# Designing an antibody Fv against a PTS EIIA type-4 domain

The target is a PTS EIIA type-4 domain-containing protein from a Gemmatimonadaceae bacterium.

Target sequence: MSSSEAEEGIAGIVCGHGTFAEGLISAVDQITGKGSILLGISNREFAGDQLEARLREELKRTGATALFTDLPAGSATIAARRILRDTQGIVLVTGTNLGLLLDFVFHSHEGVADAARQAAERGRACITVSEAL

Starting Fv, numbered sequentially along each chain: VH: QVQLVQSGAEVKKPGASVKVSCKASGYNFATSIMNWVRQATGQGLEWMGGMLPVIGLTGYAQKFQGRVTMTTNTAISTAYMELSSLRSEDTAVYYCVREVYFRVRRGSSSALDPWGQGTLVTVSS VL: QSVLTQPPSASGTPGQRVTISCSGSSSNIGKYAVSWYQQLPGTAPKLLIYSNSNRLSGVPDRFSGSKSGTSASLAIGGLQSEDEADYYCAARDGSKPLKTVFGGGTRLTVL

Backbone model:
């Protein structure tokens, strides 16, 4: 990649089971071209407290301020909540879906807490049930 | 073949509203950003706003905030732009245009293609 | 008052090379790729160049684009009479969601 091209940095880290993070980021990229502002981490490669250490390392390396996890509980979310206890300026979103991330990537230049709240609201609105007749 | 076909020319009086439609075909309407751009006679292109239909995300240029509303009906692949409180300065050709994304390793790359044929809106008393 | 700055006019004779500049800022060209549009009289704009330097299919190779820092350039080599048109640069701008900004346009005359 040419270093002369201006690029957005990583604004958020997505962490979840299996290929959850990779799959969502690939869809964000296909739809908007903005998948590169998200970094994906799968929890399947980490045991115990190793996931928290990796998340802390990547937050520091990237300067990202948003964490997105797949579920409101589980190893990714536990690790993220531990980070929130002693790290300023980080926001956590759990239960992440595609509509949520699509909104976030267009608001990533704003205050991260406001961007996360808006993204969560949009993500919830994207979840609907339609029944035949 | 991607096409954008806009509604016909309109003549309006100051203070009225206008709603221009743009029917899309040949691509996934719901997941592509639609932009609205206007051009007064002899003038340059002016971005008015855009919308990502699948999530209802809109962004409006500050100049039009409060006067413009962009909506879609995804069932018929149609975008709408409504401009209220019309003035003579709003006389222009109004274009809808699809935003396309090109993947780059560390960023986004987009362009506007295709453009609708344009809708002339004339505001006169 | 366009956000991106272009010269209002340019001219050349057939066979010459003409360059049209486009100047922006760190919130647009400095951060996002530039695209270029040709507008023939009485018609909608048409995409020529995307991703700074890539020609859309069907665009002659005498059209080329480049970007450096917060500035971009469109070059037209081997100028032909059919190249007489208005040319616009555009880029995304990070100051608002979904925002696109345009140059003021350059009217190219082939003498």
């Amino acid at each position: 990649m040419s270093s002369s091209e201006a690029e957005e940095g990583i604004a958020g880290i997505v962490c979840g089971h299996g290929t959850f993070a990779e799959g969502l980021i690939s869809a964000v990229d296909q739809i908007t071209g903005k998948g590169s502002i998200l970094l994906g981490i799968s929890n399947r490669e980490f045991a115990g407290d190793q996931l928290e250490a990796r998340l802390r390392e990547e937050l520091k390396r990237t300067g990202a301020t948003a964490l997105f996890t797949d579920l409101p509980a589980g190893s990714a979310t536990i690790a993220a909540r531990r980070i929130l206890r002693d790290t300023q300026g980080i926001v956590l979103v759990t239960g992440t879906n595609l509509g949520l991330l699509l909104d976030f990537v267009f608001h990533s230049h704003e205050g991260v807490a406001d961007a996360a709240r808006q993204a969560a609201e949009r993500g919830r609105a994207c979840i609907t049930v339609s029944e035949a007749l | 073949q991607v096409q954008l076909v806009q509604s016909g020319a309109e003549v309006k009086k100051p203070g009225a509203s206008v709603k221009v439609s743009c029917k899309a075909s040949g691509y996934n309407f719901a997941t592509s950003i639609m932009n609205w751009v206007r051009q007064a006679t002899g003038q340059g292109l002016e971005w008015m706003g855009g919308m990502l239909p699948v999530i209802g995300l809109t962004g409006y240029a500050q100049k039009f905030q409060g006067r413009v509303t962009m909506t879609t009906n995804t069932a018929i692949s149609t975008a709408y732009m409504e401009l209220s409180s019309l003035r003579s300065e709003d006389t222009a050709v109004y274009y809808c245009v699809r935003e396309v994304y090109f993947r780059v390793r560390r960023g986004s790359s987009s362009a506007l293609d295709p453009w609708g044929q344009g809708t002339l809106v004339t505001v006169s008393s | 008052q366009s956000v991106l700055t272009q010269p209002p006019s340019a001219s050349g004779t057939p066979g010459q090379r003409v360059t049209i500049s486009c100047s922006g800022s760190s919130s647009n060209i400095g951060k996002y790729a530039v695209s270029w549009y040709q507008q023939l009289p009485g018609t909608a704009p048409k995409l020529l160049i995307y991703s700074n330097s890539n020609r859309l299919s069907g665009v002659p190779d005498r059209f080329s684009g480049s970007k450096s820092g917060t500035s971009a350039s469109l070059a037209i080599g081997g100028l032909q009479s059919e190249d007489e048109a208005d040319y616009y640069c555009a880029a995304r701008d990070g100051s608002k969601p979904l925002k696109t900004v345009f140059g003021g346009g350059t009217r190219l005359t082939v003498l």

All structures and binding effects described here are computed, and none has been measured.

## The heavy chain at T32 and R122

Problem: Binder residues carry H: (heavy) or L: (light), and target residues have no prefix. In CDR-H3, H:Y101 rests against T32 and G33. How does H:Y101H compare with the starting design, our first reference?

Solution: The mutation is predicted to boost binding, and this variant becomes the reference. Histidine keeps both contacts and hydrogen-bonds to the backbone of I31 and T32, while H:L52 gains contact with I31. A smaller ring without tyrosine's projecting hydroxyl probably fits better against this stretch of backbone.

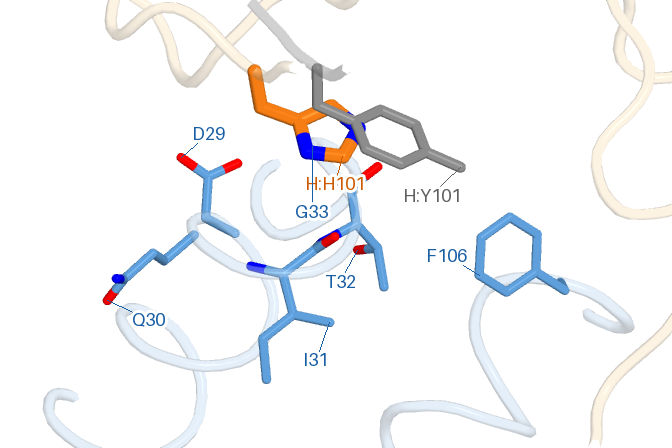
H:Y101H beside target residues D29 to G33 and F106, with the old side chain in gray, the new one in orange and the target in blue. Here and below, any dashes link polar atoms that lie close in one sampled model; the text counts only contacts that most of the models share.

Problem: H:G56, in CDR-H2, only grazes R122. What does H:G56Y do?

Solution: Predicted binding is essentially unchanged, so the reference stays. Tyrosine also just grazes R122, suggesting that the ring has room but finds little to grip.

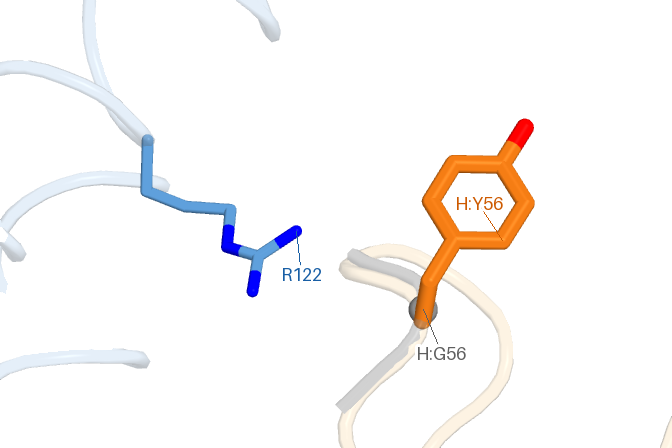
H:G56Y with target residue R122.

Problem: H:I55 in CDR-H2 lies against L102, D103 and R122, and its backbone hydrogen-bonds to R122. L:L98 in CDR-L3 contacts F106. What follows from H:I55W + L:L98F?

Solution: The calculation strongly disfavors the pair, which is dropped. No reliable bound structure emerges. Aromatic rings may be too bulky where branched aliphatic side chains already fit, but either mutation could be responsible.

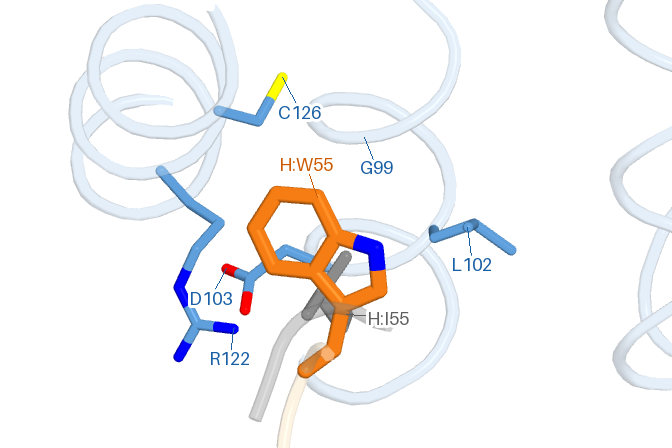
H:I55W with target residues G99, L102, D103, R122 and C126.

## Around D29, I31, L102 and F106

Problem: H:S108 in CDR-H3 hydrogen-bonds to D29, and L:P97 in CDR-L3 leans on H107. How does H:S108R + L:P97F fare?

Solution: This variant is predicted to bind more weakly and is set aside. Arginine touches D29 without a hydrogen bond or salt bridge, phenylalanine contacts F106 instead of H107, and H:L52 reaches L102. Losing the serine's hydrogen bond is a plausible cost, though the two mutations cannot be separated.

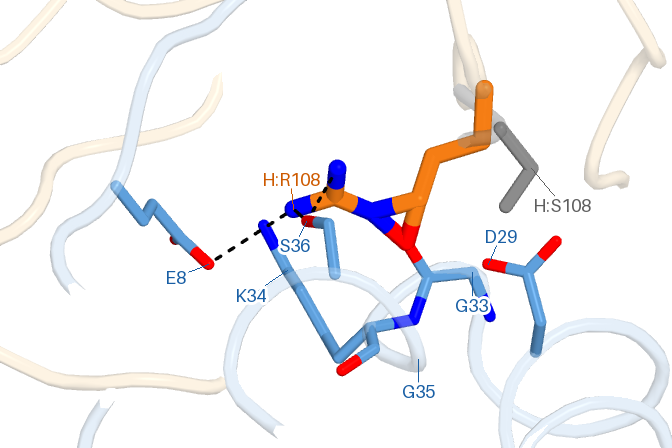
H:S108R with target residues E8, D29 and G33 to S36.

Problem: H:V54, in CDR-H2, makes only faint contact with L102. What is the effect of H:V54I?

Solution: The mutation is predicted to diminish binding sharply, and valine stays. The complex can no longer be modelled with confidence. The earlier contacts do not explain so large an effect from one added carbon.

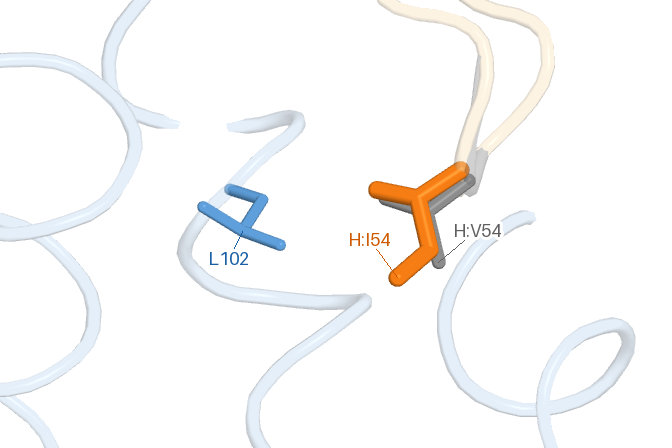
H:V54I with target residue L102.

Problem: H:I33 in CDR-H1 sits against F106, while H:S108 hydrogen-bonds to D29. What happens with H:I33D + H:S108G?

Solution: Predicted binding is far weaker, and neither mutation is kept. The variant has no dependable placement on the target. Aspartate would put a charge beside a hydrophobic ring, and glycine removes the hydroxyl available to D29. Either or both could account for the loss.

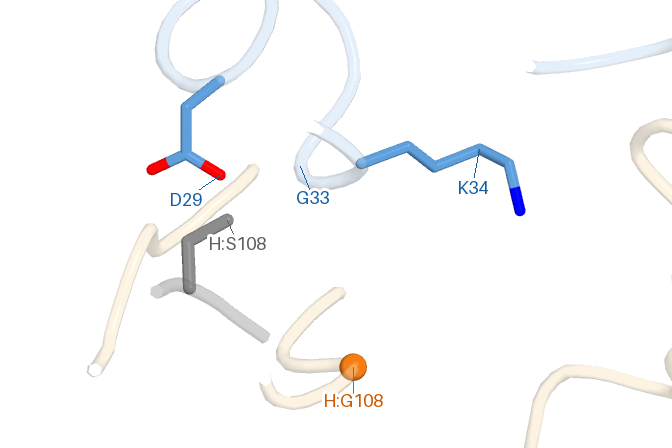
H:S108G with target residues D29, G33 and K34, the variant superimposed on the earlier design's pose.

Problem: H:T31, in CDR-H1, is in contact with the target's I31. How does H:T31I compare?

Solution: It is disfavored by the calculation, so threonine remains. Isoleucine touches the same target residue and adds no new partner. The contacts leave the decline unexplained, but a hydrophobic neighbor evidently does not guarantee a gain from a greasier side chain.

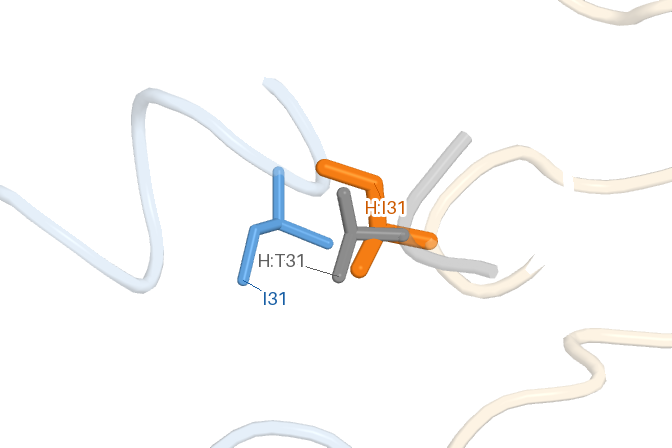
H:T31I with target residue I31.

Problem: H:H101 hydrogen-bonds to the backbone of I31 and T32 and rests on T32 and G33. What does H:H101F change?

Solution: Predicted binding holds steady, and the reference keeps histidine. Phenylalanine cannot make the hydrogen bonds, but it lies against I31, T32 and G33, which may compensate. Since both rings do better than tyrosine, fit may matter more here than hydrogen bonding, with tyrosine's hydroxyl the likely drawback.

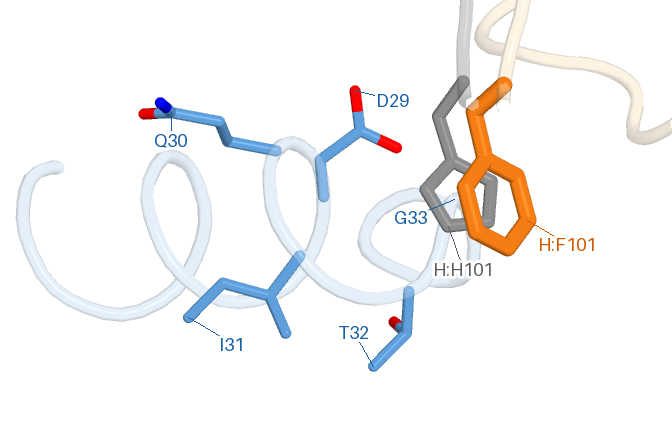
H:H101F with target residues D29 to G33.

Problem: In CDR-L3, L:R92 brushes F106 and L:L98 sits firmly against it. What comes of L:R92S + L:L98V?

Solution: The calculation has no clear preference, so the reference stands. The Fv settles differently, with the serine just reaching K34 and the valine skimming V105 and F106. H:L52 gains F106 and H:L57 gains L102 and D103, while H:T31 loses I31 and H:I55 loses D103. These exchanges appear to balance out.

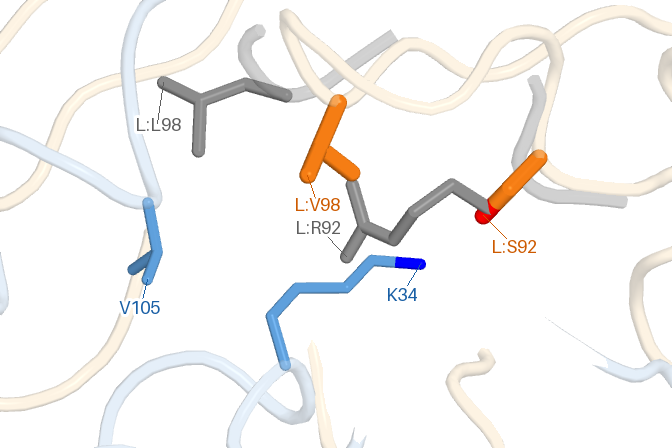
L:R92S + L:L98V with target residues K34 and V105, the old binder superimposed on the new pose.

## The acidic residues and the F106–H109 stretch

Problem: In CDR-H3, H:G107 hardly reaches D29, to which H:S108 hydrogen-bonds. How does H:G107R + H:S108T perform?

Solution: The variant is predicted to bind more tightly and becomes the reference. Arginine lies along E7 and forms a salt bridge with it. Threonine preserves the hydrogen bond to D29 and fits against D29 and G33, and H:H101 adds a hydrogen bond to the backbone of Q30. Charge pairing and closer packing may both help, but neither mutation is tested alone.

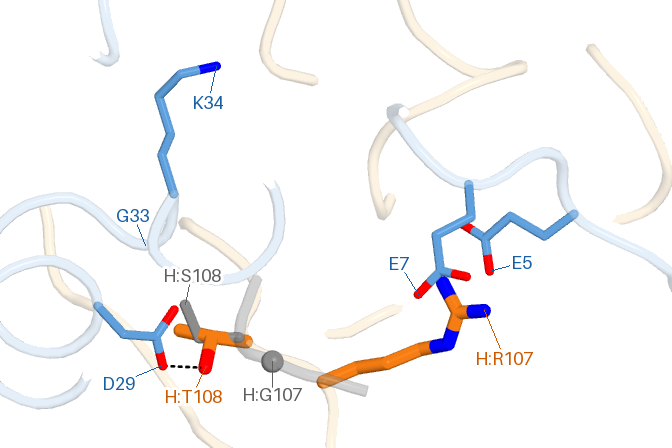
H:G107R + H:S108T with target residues E5, E7, D29, G33 and K34.

Problem: L:G94, in CDR-L3, has a marginal contact with H109. What does L:G94K do?

Solution: Lysine is predicted to diminish binding and is not adopted. It finds no lasting partner on the target. The hydrogen bonds from the H:G56 backbone to R122 and from H:H101 to the Q30 backbone also disappear, so the cost may be indirect, through a small change in how the Fv sits.

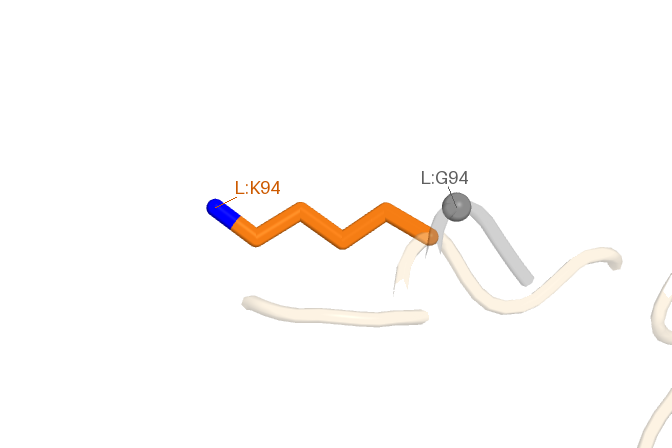
L:G94K, with no target residue close enough to be drawn.

Problem: In the current reference, H:I33 lightly touches I31, T32 and F106. What is the result of H:I33Y?

Solution: This variant is predicted to bind far more weakly and is discarded. It yields no trustworthy bound structure. Both tyrosine here and the earlier aspartate-containing pair fare badly, suggesting that the position needs a nonpolar side chain of moderate size, even when its contacts look light.

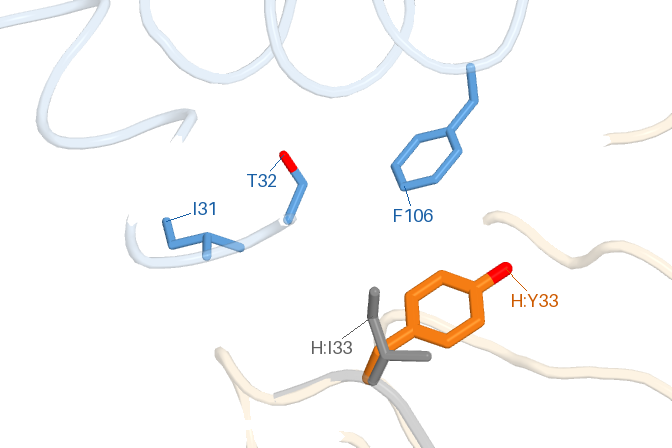
H:I33Y with target residues I31, T32 and F106, the variant superimposed on the earlier design's pose.

Problem: L:R92 now hydrogen-bonds to the T32 backbone but lies close to K34, which is also positive. L:P97 skims F106 and H107. How does L:R92E + L:P97A compare?

Solution: Predicted binding is about level, and the reference is retained. The Fv repositions, with glutamate only brushing K34 and alanine meeting H109. H:I33 and H:L52 close in on F106, and H:L57 on L102. However, H:I55 leaves D103, and hydrogen bonds are lost from H:G56 to R122 and from H:H101 to I31. Any relief of charge repulsion seems to be offset by the losses.

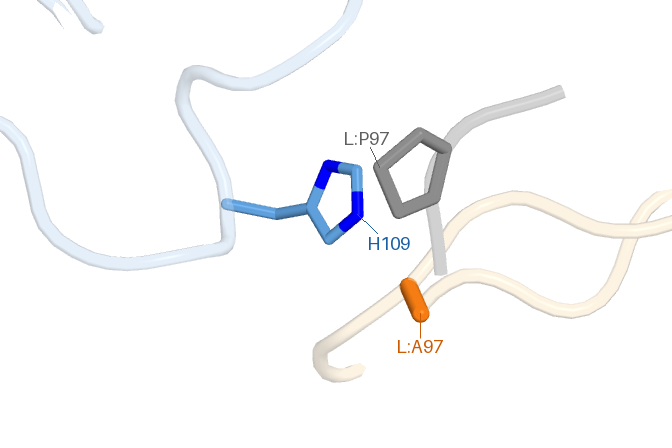
L:P97A with target residue H109, the old binder superimposed on the new pose.

Problem: L:P97 remains in slight contact with F106 and H107. What about L:P97D alone?

Solution: The calculation neither favors nor disfavors it, so proline stays. In a shifted binding position, the new residue makes a backbone hydrogen bond with K34, and both touches and hydrogen-bonds to the target's S108. H:I33 gains T32 and F106, and H:L52 gains F106. Meanwhile H:I55 loses D103, H:T108 loses G33, and H:G56 loses its bond to R122. The new contacts apparently just replace the old.

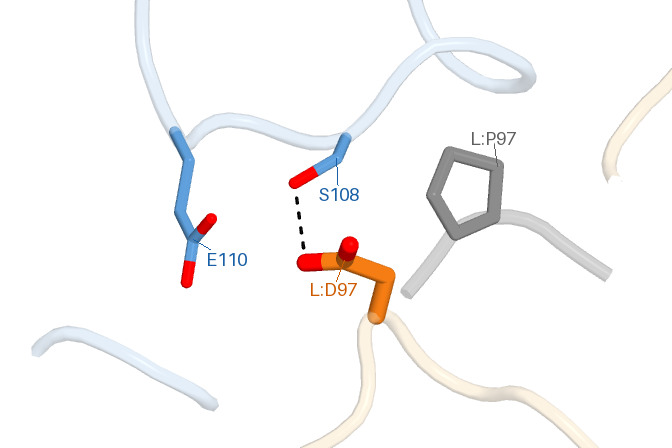
L:P97D with target residues S108 and E110, the old binder superimposed on the new pose.

Problem: L:K31, in CDR-L1, makes glancing contact with A6, E8 and H109. How does L:K31I fare?

Solution: The calculation favors it, making this variant the reference. Isoleucine nestles against A6 and E7, and L:R92 gains contact with K34. Lysine formed no salt bridge despite its acidic neighbors, so a compact nonpolar side chain probably makes better use of the alanine and the carbon portion of the glutamate.

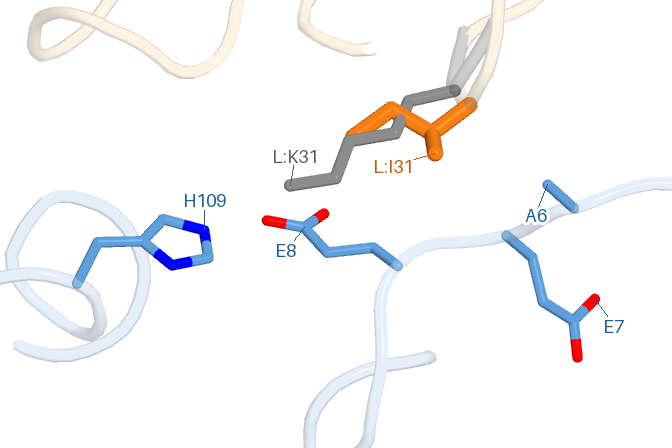
L:K31I with target residues A6, E7, E8 and H109.

Problem: L:G94 just reaches H109, and L:P97 just reaches F106 and H107. What does L:G94K + L:P97A do to this reference?

Solution: Predicted binding shows no clear change, and the pair is not carried forward. Lysine grazes E8 and H109, while alanine sits more closely against F106 and H107. H:I33 firms up against F106, and H:I55 contacts C126. This packing may offset the cost seen with L:G94K alone, although the reference has also changed since then.

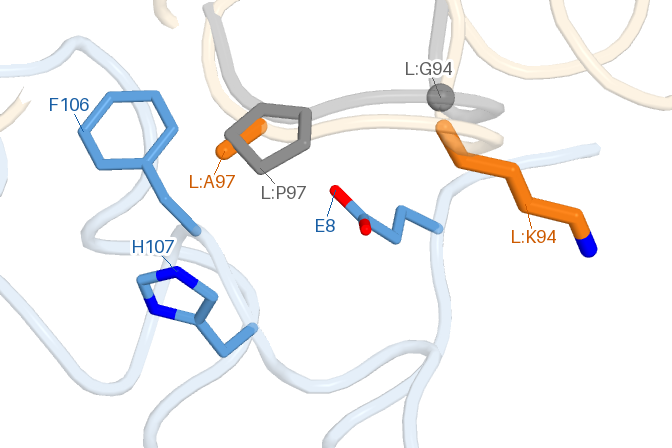
L:G94K + L:P97A with target residues E8, F106 and H107.

## The whole interface

The best design carries H:Y101H + H:G107R + H:S108T + L:K31I. It is predicted to bind far more tightly than the starting Fv, and its interface is modelled with confidence.

Final sequences: VH: QVQLVQSGAEVKKPGASVKVSCKASGYNFATSIMNWVRQATGQGLEWMGGMLPVIGLTGYAQKFQGRVTMTTNTAISTAYMELSSLRSEDTAVYYCVREVHFRVRRRTSSALDPWGQGTLVTVSS VL: QSVLTQPPSASGTPGQRVTISCSGSSSNIGIYAVSWYQQLPGTAPKLLIYSNSNRLSGVPDRFSGSKSGTSASLAIGGLQSEDEADYYCAARDGSKPLKTVFGGGTRLTVL

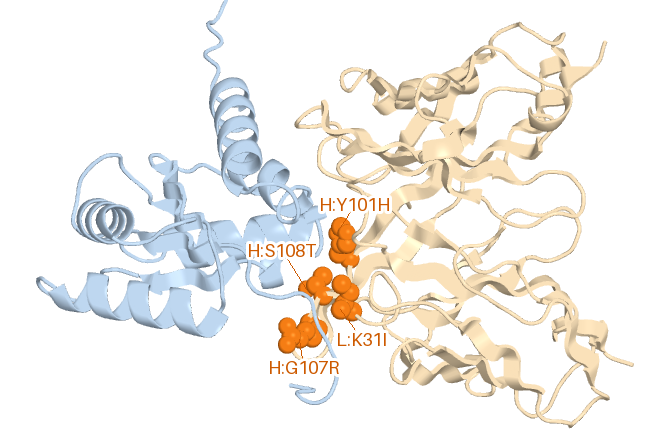
The final complex, with the target in pale blue, the binder in pale orange and the side chains that differ from the start as orange spheres.

The predictions favor aliphatic side chains on the target's hydrophobic surface. H:L52 covers I31 and L102, H:I55 lies against L102, D103 and R122 with a backbone hydrogen bond to R122, and H:L57 and L:L98 meet F106.

Along D29 to G33, they favor a close fit with well-placed polar groups. Histidine at H:101 bonds to the backbone of Q30, I31 and T32, although phenylalanine does about as well. H:T31 touches I31, H:T108 offers D29 a hydroxyl, and H:R103 forms a salt bridge with D29.

At the N-terminal loop, the favored design pairs H:R107 with E7, hydrogen-bonds L:Y32 to E8 and K34, and rests nonpolar L:I31 on A6 and E7. Variants at L:92 and L:97 mostly trade one set of contacts for another.

The predictions argue against enlarging H:T31, H:I33 or H:V54, and against adding a lysine without a partner at L:94. With less certainty, because these mutations come in pairs, they also discourage aromatics at H:55 and L:98, a charge at H:33, and removing the hydroxyl at H:108.